The target was the XisI protein from Saprospirales.

Target sequence: MDTLKKYQDAVVDLMEHYAATPFSNSPTVEKQVIADRERNRFQVIGFGWENEDKLVHSTFLHFEIKNGKVWVQQNWTEIPVATELMNRGVAKTDIVLGFVPEYARQDTEYAVA

Starting antibody Fv, with the heavy chain (HC) and light chain (LC) each numbered sequentially: VH: QVQLQESGPGLVKPSETLSLTCTVSGFSGGEYTDHWVRQAPGKGLEWLGVIFPSGFTDYNTPFTSRLTISVDTSKNQFSLKLSSVTAADTAVYYCARANSLGSHHWGQGTLVTVSS VL: EIVLTQSPDFQSVTPKEKVTITCRASQSVSYYLHWYQQKPDQSPKLLIKHASTLESGIPSRFSGSGSGTDFTLTINSLEAEDAATYYCQQTLEYPYTFGQGTKLEIK

Folding the sequences together gives this model.
Amino acid sequence: MDTLKKYQDAVVDLMEHYAATPFSNSPTVEKQVIADRERNRFQVIGFGWENEDKLVHSTFLHFEIKNGKVWVQQNWTEIPVATELMNRGVAKTDIVLGFVPEYARQDTEYAVA
Amino acid sequence: QVQLQESGPGLVKPSETLSLTCTVSGFSGGEYTDHWVRQAPGKGLEWLGVIFPSGFTDYNTPFTSRLTISVDTSKNQFSLKLSSVTAADTAVYYCARANSLGSHHWGQGTLVTVSS
Amino acid sequence: EIVLTQSPDFQSVTPKEKVTITCRASQSVSYYLHWYQQKPDQSPKLLIKHASTLESGIPSRFSGSGSGTDFTLTINSLEAEDAATYYCQQTLEYPYTFGQGTKLEIK
């Protein structure tokens, strides 16, 4: 299995794992997995009317694959996404915490870029 | 370096609305969620709810009709309003911020007493 | 909602001994289980996240284990400053819930 497909599968599997549990107090807000394998852009969004006056449209997870590395662009969950990606076969050196400002990434255990 | 500080009245009359604000400092960027937790005197911890930067909220079931959590990202603040309070709502109220790395930072807590 | 039950409610312990506190969930929480320490008149302090990951700055005498429904917090070689109340918390799903607490005091 080539590395790109393995990393795409790891990201999608993690997102589907998260989306499988609905929001408990806002069941009308759906967790939607959006996976563009051609452009390597992956998101879980919450979308739906919480009540008649409040539309929820928020990104909870955002991953990208760039130059053979998985970029974690957003994590609004309690999931330890880097650990979960490693458990799915992503090398630690191929994970970038994109939500960390570039100047601070060298202080993480993960890749800078 | 993230610091949270609760503020608001320490005494609230029964049937009125308890209102608290949490001010966050020392944080520059990244992803987070903001939480309220309370602890009645001599009792355990009770999670009240969460607010996301987008304004999305989720509340503990007993509070869904009385609790409002809101955020003002321009002031780096989030707040709690609990309506129709009784003596059972007397507690130390904590605000907390959870970051995307799983770390939780707590304020020092503020006691709110519900009494006539 | 997911109920967390801690054991014991109270434990009196001797310094340098090993202490074990358990947390049992009413349904699986996978590894989304965290441990907090709370000293009198202080806010809770995160010790262990995701069942077994030590929070930065926490002494290595603290460790956590378990998954699913059964979790353990271990203090190897107890120190006097560890006298506190300990809480487990699940974050698999809202509402987040805490165990009832375990009070630990020094003999």
């Amino acid at each position: 299995m080539d590395t790109l497909k393995k990393y795409q599968d790891a990201v999608v599997d993690l997102m589907e794992h998260y989306a499988a549990t609905p929001f408990s107090n806002s069941p009308t807000v759906e967790k939607q997995v959006i996976a563009d394998r051609e452009r390597n852009r992956f998101q879980v969004i919450g979308f739906g009317w919480e009540n008649e006056d409040k539309l929820v449209h928020s990104t909870f997870l955002h991953f990208e694959i760039k130059n053979g590395k998985v970029w974690v662009q957003q994590n609004w969950t309690e999931i330890p996404v880097a650990t979960e990606l490693m458990n799915r076969g992503v090398a630690k050196t191929d994970i970038v915490l994109g939500f960390v400002p570039e100047y601070a990434r060298q202080d993480t255990e993960y890749a800078v870029a | 370096q993230v610091q949270l500080q609760e503020s608001g009245p320490g005494l609230v009359k029964p049937s009125e609305t308890l209102s608290l604000t949490c001010t966050v400092s020392g944080f520059s960027g990244g992803e987070y969620t903001d939480h309220w937790v309370r602890q009645a005197p001599g009792k355990g911890l009770e999670w009240l709810g969460v607010i996301f930067p987008s304004g999305f909220t989720d509340y503990n079931t007993p509070f869904t009709s009385r609790l409002t959590i809101s955020v003002d990202t321009s002031k780096n603040q989030f707040s709690l309003k609990l309506s129709s309070v009784t003596a059972a709502d007397t507690a130390v109220y904590y605000c907390a911020r959870a970051n995307s790395l799983g770390s939780h930072h707590w304020g020092q807590g503020t006691l709110v007493t519900v009494s006539s | 909602e997911i109920v967390l039950t801690q054991s014991p409610d109270f434990q009196s312990v001797t310094p340098k001994e090993k202490v074990t506190i358990t947390c049992r969930a009413s349904q699986s929480v996978s590894y989304y289980l965290h441990w907090y320490q709370q000293k009198p008149d202080q806010s809770p302090k995160l010790l262990i996240k995701h069942a077994s990951t030590l929070e930065s700055g926490i002494p290595s005498r603290f460790s956590g284990s378990g998954s699913g429904t059964d979790f353990t917090l271990t203090i190897n070689s107890l120190e006097a400053e560890d006298a506190a109340t300990y809480y487990c918390q699940q974050t698999l799903e809202y509402p987040y819930t805490f165990g009832q607490g375990t009070k630990l005091e020094i003999k």

All structures and binding outcomes described here were computed, and none was measured.

## Variant 1

If tested, HC Gly30 to Ser should come out about level with the starting design, so it was not kept. The glycine only grazed target Phe99, while the serine hydrogen bonded to target Trp76 through its backbone, which needs no particular side chain. Target Glu78 also traded a hydrogen bond with HC His104 for one with HC Thr33.

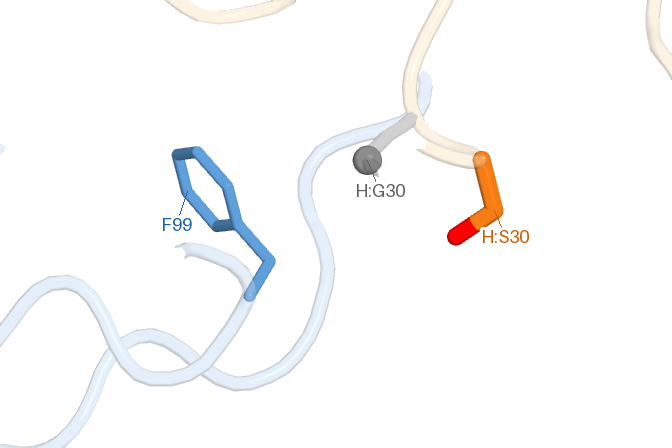
HC Gly30 to Ser near target Phe99, with the old residue in gray, the new one in orange and the target in blue. Dashes in these pictures mark polar contacts in a single prediction; only those that persist from model to model count as bonds in the text.

## Variant 2

Swapped into the starting design together, HC His35 to Tyr, HC Ser100 to Asp, HC Leu101 to Glu and LC Tyr96 to Asn were predicted to impair binding. No reliable complex emerged, so only the old contacts offered clues. HC Ser100 and Leu101 had rested against target Phe99, and LC Tyr96 against target Glu78. Burying carboxylates beside a phenyl ring is probably costly, but no change could be blamed individually.

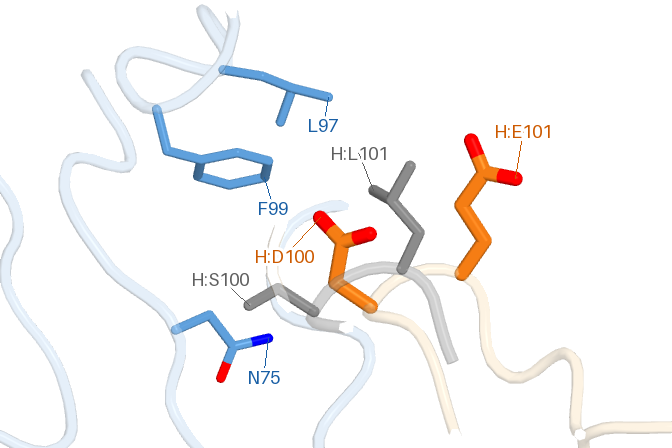
HC Ser100 to Asp and Leu101 to Glu, with target Asn75, Leu97 and Phe99.

## Variant 3

Engineered into the starting design, HC Ser100 to Ala and LC Thr91 to Val tightened predicted binding, making this the best design so far. The alanine gave up the serine's hydrogen bonds to target Asn75 but still sat against Asn75 and Phe99. The valine met target Glu78 as the threonine had. Each change removed a hydroxyl, which may have made these surfaces cheaper to bury, though their contributions could not be separated.

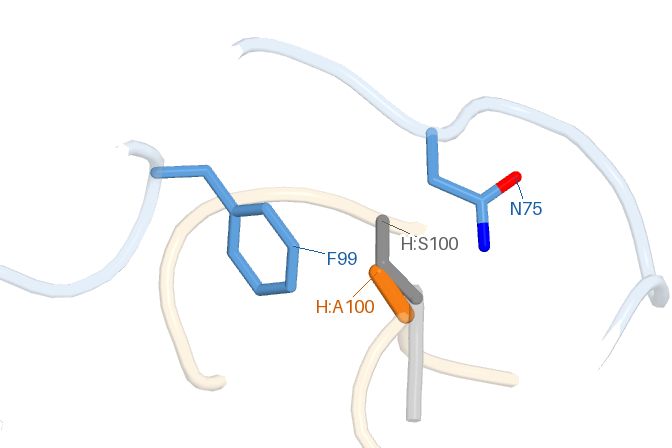
HC Ser100 to Ala beside target Asn75 and Phe99.

## Variant 4

A variant with HC Pro53 to Met and HC Phe56 to Leu was expected to fall behind the best design so far. The methionine stayed on target Trp76, and the leucine kept target Phe23, Val56 and Phe60 while exchanging Ser26 for Val29. Nearby, HC Phe52 came away from target Phe60 and Trp76, and HC Ser54 lost its hydrogen bond to target Ser58, suggesting a poorer fit for the whole CDR-H2 loop.

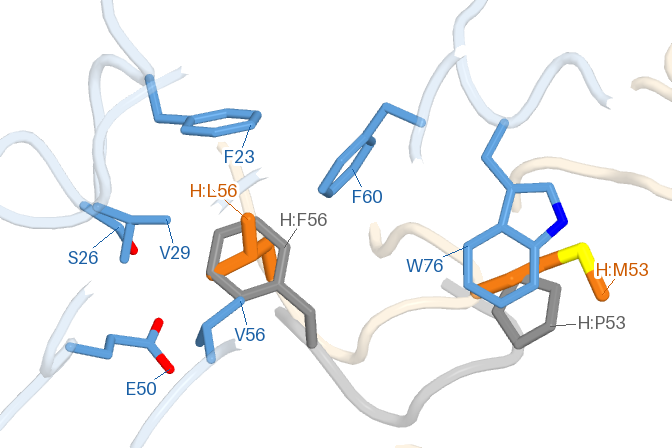
HC Phe56 to Leu and Pro53 to Met, with target Phe23, Val56, Phe60 and Trp76.

## Variant 5

Swapping in HC Ala100 to Ser and LC Tyr96 to Arg weakened modelled binding. The serine recovered its hydrogen bonds to target Asn75, and the arginine replaced the tyrosine's packing on target Glu78 with a salt bridge. Polar groups must shed water before pairing, and these may not have repaid that cost.

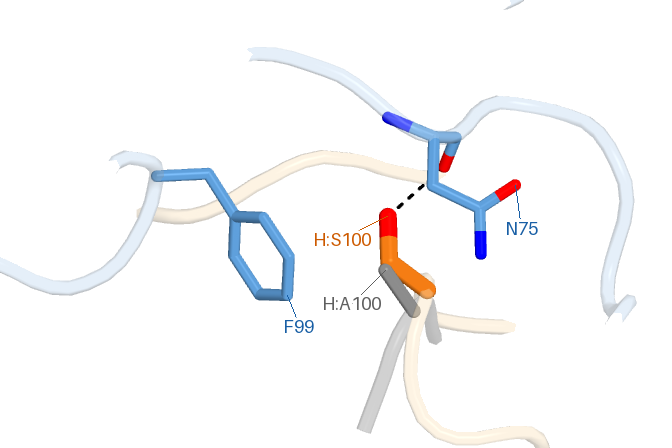
HC Ala100 to Ser beside target Asn75 and Phe99.

## Variant 6

Built into the best design so far, HC Pro53 to Ile was predicted to loosen binding. Both residues lay against target Trp76 and no other contacts changed, so the contacts did not explain the result.

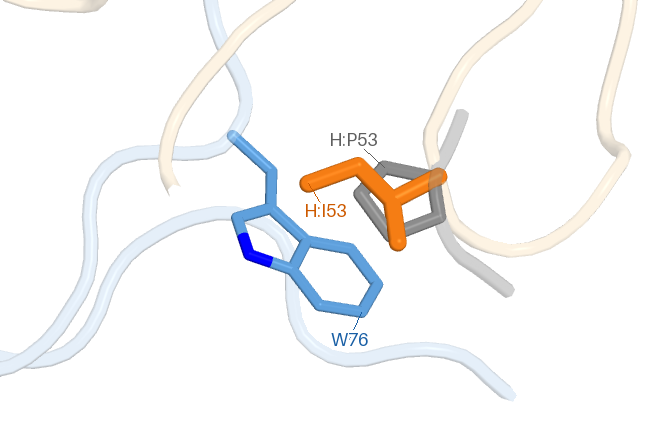
HC Pro53 to Ile next to target Trp76.

## Variant 7

If tested together, HC Phe56 to Tyr and HC Ala100 to His should finish far behind the best design so far. The variant could not be placed on the target with confidence. The phenylalanine had occupied a largely hydrophobic patch formed by target Phe23, Ser26, Val56 and Phe60, and the alanine had fitted against target Asn75 and Phe99. A hydroxyl at the first site or a ring at the second may have been hard to accommodate.

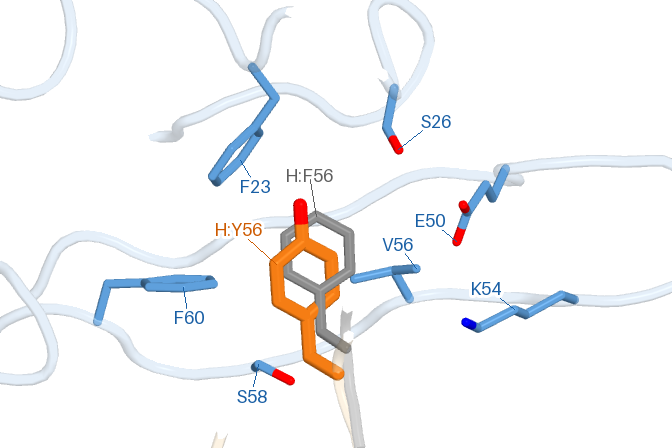
HC Phe56 to Tyr among target Phe23, Ser26, Val56 and Phe60.

## Variant 8

Swapped in alone, HC Phe56 to Ile sharply impaired predicted binding. The isoleucine still reached target Phe23, Val56 and Phe60, but not Ser26. Contacts also disappeared between HC Ser54 and target Ser58, HC Leu101 and target Phe99, and LC Tyr32 and target Ile79. The shorter, branched side chain may have shifted the whole Fv, and new hydrogen bonds from HC Thr33 and His35 to target Glu78 evidently did not compensate.

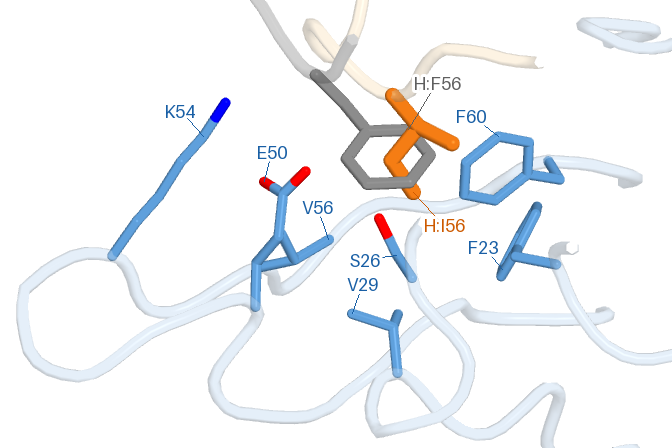
HC Phe56 to Ile among target Phe23, Ser26, Val56 and Phe60.

## Variant 9

Engineering in HC Pro53 to Ala with LC Tyr31 to Val, LC Tyr32 to Trp and LC Val91 to Ile greatly loosened computed binding. No trustworthy bound structure resulted. The LC tyrosines had covered target Ile79 and Pro80 and hydrogen bonded to target Glu84. Losing their hydroxyls was a plausible cause, though the other changes could have contributed.

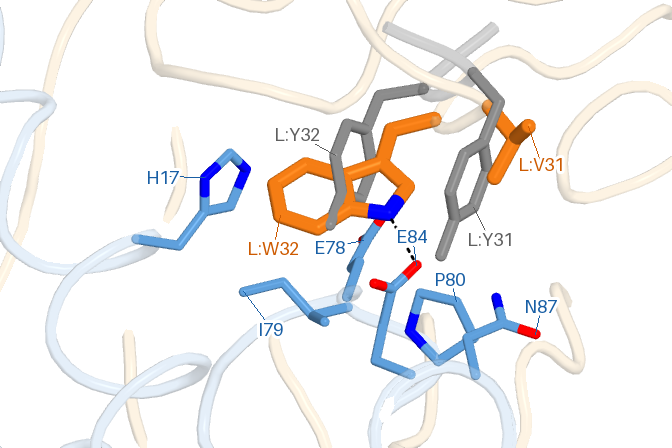
LC Tyr32 to Trp and Tyr31 to Val, with target Ile79, Pro80 and Glu84.

## Variant 10

LC Glu93 to Gln was expected to come out roughly even with the best design so far and was not carried forward. The glutamate leaned on target Thr21, whereas the glutamine hardly reached it. Neither that contact nor the negative charge seemed to matter much.

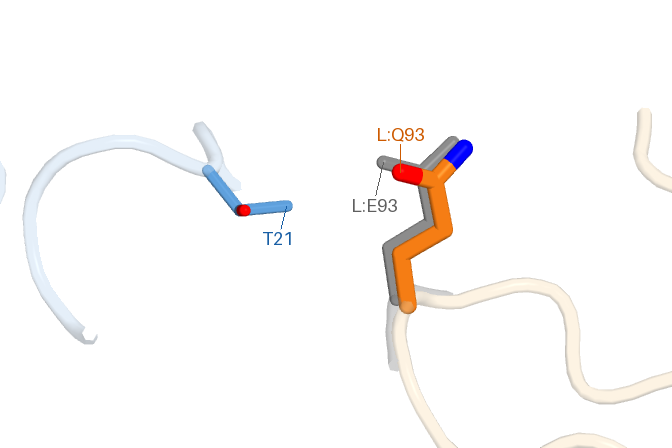
LC Glu93 to Gln near target Thr21.

## Variant 11

Swapped into the best design so far, HC Ser54 to Thr and HC Ala100 to Tyr were predicted to impair binding severely. The threonine lost the hydrogen bond to target Ser58 and the contact with Trp76. The tyrosine kept target Phe99 but left Asn75, while HC Leu101 came off Phe99 and LC Val91 came off target Glu78. As in variant 7, a ring at HC position 100 may have been too bulky, but neither variant isolated it.

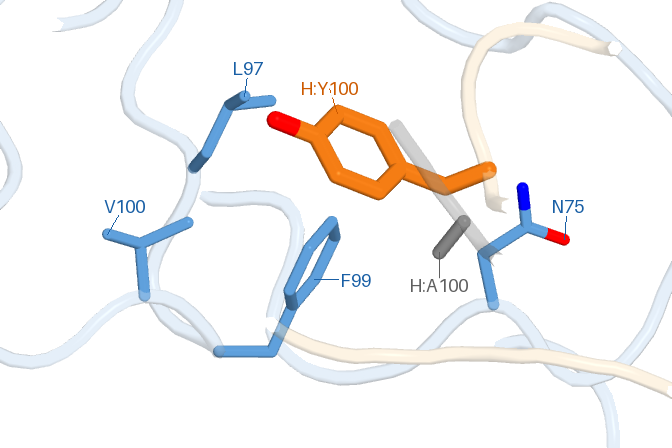
HC Ala100 to Tyr, with target Asn75, Leu97, Phe99 and Val100.

## Variant 12

Introduced on its own, HC Glu31 to Gln tightened modelled binding and joined the variant 3 changes in the best design so far. The glutamine stayed against target Gln74 and Phe99 but left Trp76 and hydrogen bonded to the Asn75 backbone. An amide can donate to a backbone carbonyl, which a carboxylate cannot, and that may explain the gain. Target Trp76 found a new partner in the HC Gly30 backbone, and HC Asp58 gained hydrogen bonds to target Ser24.

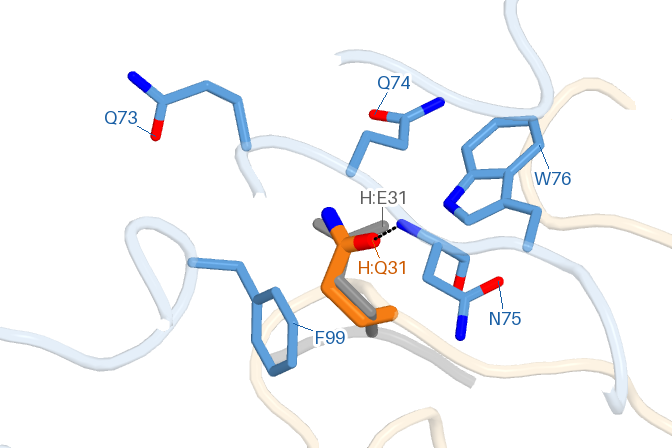
HC Glu31 to Gln, with target Gln74, Asn75, Trp76 and Phe99.

## Variant 13

If tested, HC Pro53 to Ile with HC Ser54 to Gly should trail the best design so far. The isoleucine held on to target Trp76, but the glycine lost the hydrogen bond to target Ser58 and only brushed Trp76. HC Gln31 replaced HC Gly30 as that tryptophan's hydrogen bond partner. Removing a proline and adding a glycine may also have made the loop too flexible in this setting.

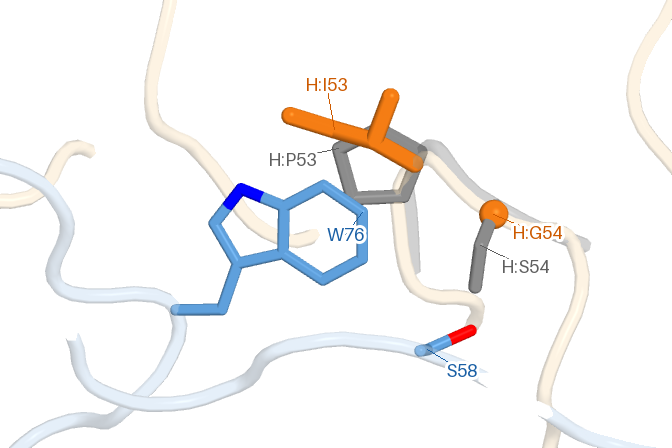
HC Ser54 to Gly and Pro53 to Ile, with target Ser58 and Trp76.

## Variant 14

Swapping in HC Phe56 to Leu and LC Val91 to Thr caused a large drop in predicted binding. The leucine retained target Phe23, Val56 and Phe60 but lost Ser26, Val29 and Glu50. The threonine made no lasting contact where the valine had met target Glu78. HC Ser54 again lost its bond to target Ser58, and HC Ala100 left target Asn75, so the disturbance apparently spread beyond the changed positions.

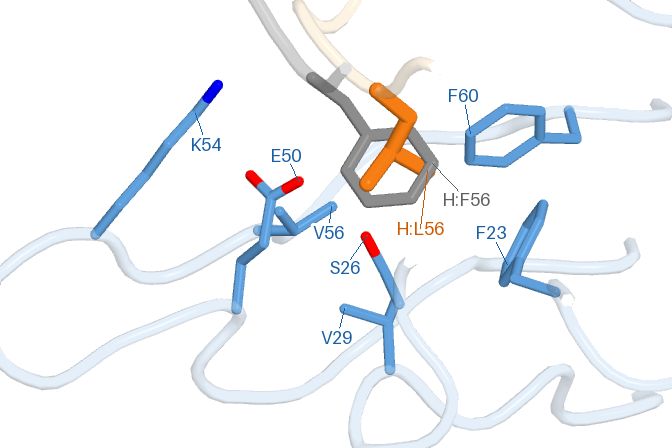
HC Phe56 to Leu among target Phe23, Ser26, Val29, Glu50, Val56 and Phe60.

## Variant 15

Engineered into the best design so far, which now carried HC Gln31, HC Phe56 to Ile loosened predicted binding. The isoleucine touched target Phe23, Val29 and Val56 but not Ser26, Glu50 or Phe60. HC Phe52 also left target Phe60, and HC Ser54 lost its bond to target Ser58. With the rest of this loop unchanged, the aromatic ring appeared to fill the patch better.

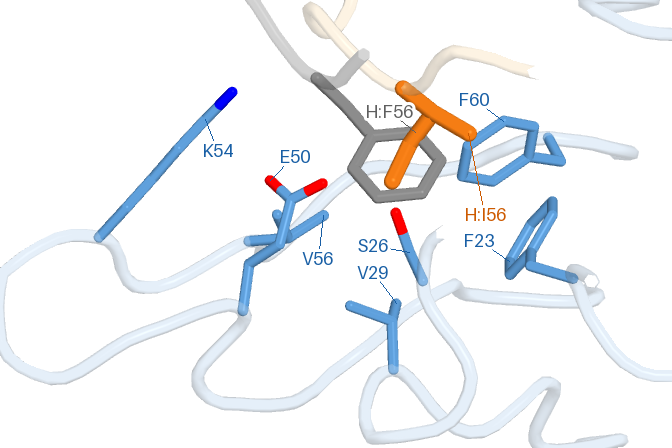
HC Phe56 to Ile among target Phe23, Ser26, Val29, Glu50, Val56 and Phe60.

## Variant 16

HC Pro53 to Phe was expected to land far behind the best design so far. The new ring lay on target Trp76 as the proline had. Further along, HC Asp58 lost its hydrogen bonds to target Ser24 and the Asn25 backbone, bonding to the Asn25 side chain instead. The added bulk may have displaced the loop.

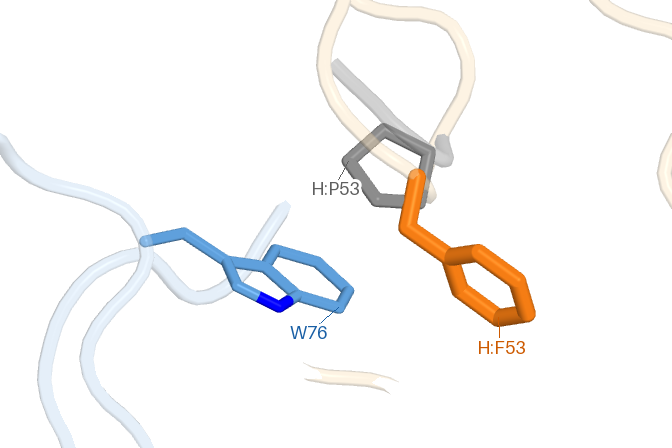
HC Pro53 to Phe next to target Trp76.

## Variant 17

Swapped in together, HC Gly29 to Ile, Pro53 to Ile, Ser54 to Gly and Phe56 to Ile boosted predicted binding, and all four were kept. HC Ile29 only grazed target Phe99, where the glycine had made no steady contact. HC Ile53 stayed on target Trp76, HC Gly54 gave up the bond to target Ser58, and HC Ile56 covered target Phe23, Val29, Val56 and Phe60. Packing also appeared between HC Gln31 and target Asn75, HC Thr33 and target Glu78, and LC Tyr31 and target Thr83, although HC Phe52 left target Trp76.

The same CDR-H2 changes had fared worse when split between variants 13 and 15. Perhaps the glycine let the loop settle around both isoleucines, or HC Ile29 reshaped the neighboring loop. No variant distinguished these possibilities.

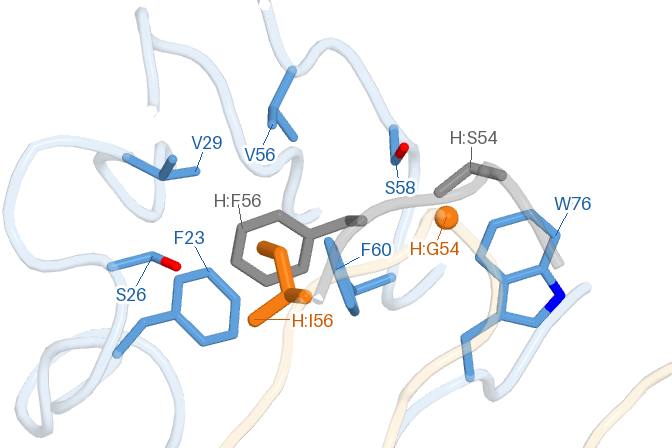
HC Phe56 to Ile and Ser54 to Gly, with target Phe23, Val29, Val56, Ser58, Phe60 and Trp76.

## Variant 18

Built into that design, HC Phe52 to Tyr and HC Asp58 to Lys were predicted to loosen binding greatly. The bound arrangement was too uncertain to interpret. The phenylalanine had rested on target Phe60 and Glu78, and the aspartate had hydrogen bonded to target Ser24. The extra hydroxyl, the longer and oppositely charged lysine, or both could have been responsible.

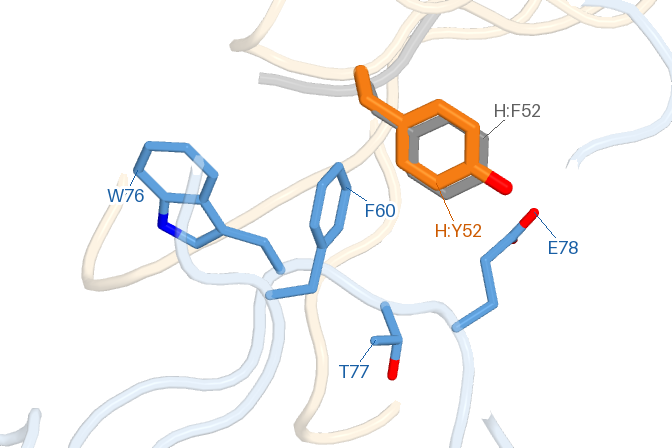
HC Phe52 to Tyr laid onto the earlier design's pose, with target Phe60, Trp76, Thr77 and Glu78.

## What the predictions favored

The best design overall was variant 17, predicted to bind far better than the start. It carried HC Ile29, Gln31, Ile53, Gly54, Ile56 and Ala100, plus LC Val91.

Final sequence: VH: QVQLQESGPGLVKPSETLSLTCTVSGFSIGQYTDHWVRQAPGKGLEWLGVIFIGGITDYNTPFTSRLTISVDTSKNQFSLKLSSVTAADTAVYYCARANALGSHHWGQGTLVTVSS VL: EIVLTQSPDFQSVTPKEKVTITCRASQSVSYYLHWYQQKPDQSPKLLIKHASTLESGIPSRFSGSGSGTDFTLTINSLEAEDAATYYCQQVLEYPYTFGQGTKLEIK

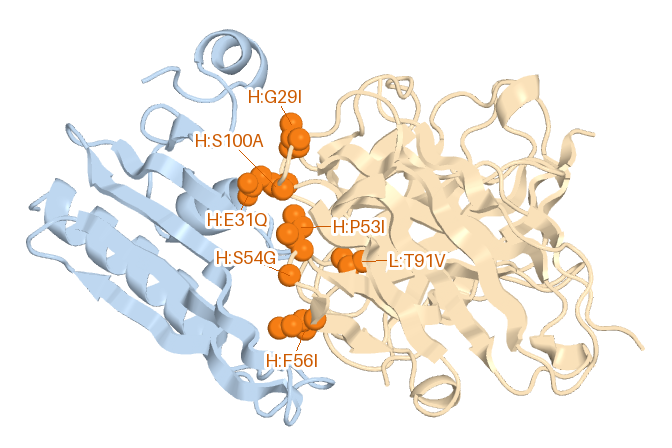
The final complex, with the target in pale blue, the binder in pale orange and side chains that differ from the start as orange spheres.

The predictions favored nonpolar CDR-H2 side chains on the target's hydrophobic surface: HC Phe52 on target Phe60, HC position 53 on target Trp76, and HC position 56 on target Phe23, Val29, Val56 and Phe60. HC Pro53 and Phe56 did best in the original loop, and isoleucines won only together, alongside HC Gly54 and Ile29, so those four are best treated as a set. Around target Asn75 and Phe99, the preference was for a neutral amide at HC position 31 and, less certainly, a small nonpolar residue at HC position 100 next to Leu101.

Polar partners completed the modelled interface. HC Thr33 and His35 and LC Tyr94 and Tyr96 hydrogen bonded to target Glu78, LC Tyr31 and Tyr32 covered target Pro80 while bonding to Glu84, and HC Thr57 and Asp58 held target Asn25 and Ser24.

The predictions argued against isolated replacements of HC Pro53 or Phe56. On the weaker evidence of combined changes, they also disfavored rings at HC position 100, acids at HC positions 100 and 101, tyrosine at HC position 52 or 56, lysine at HC position 58, and loss of the LC tyrosines.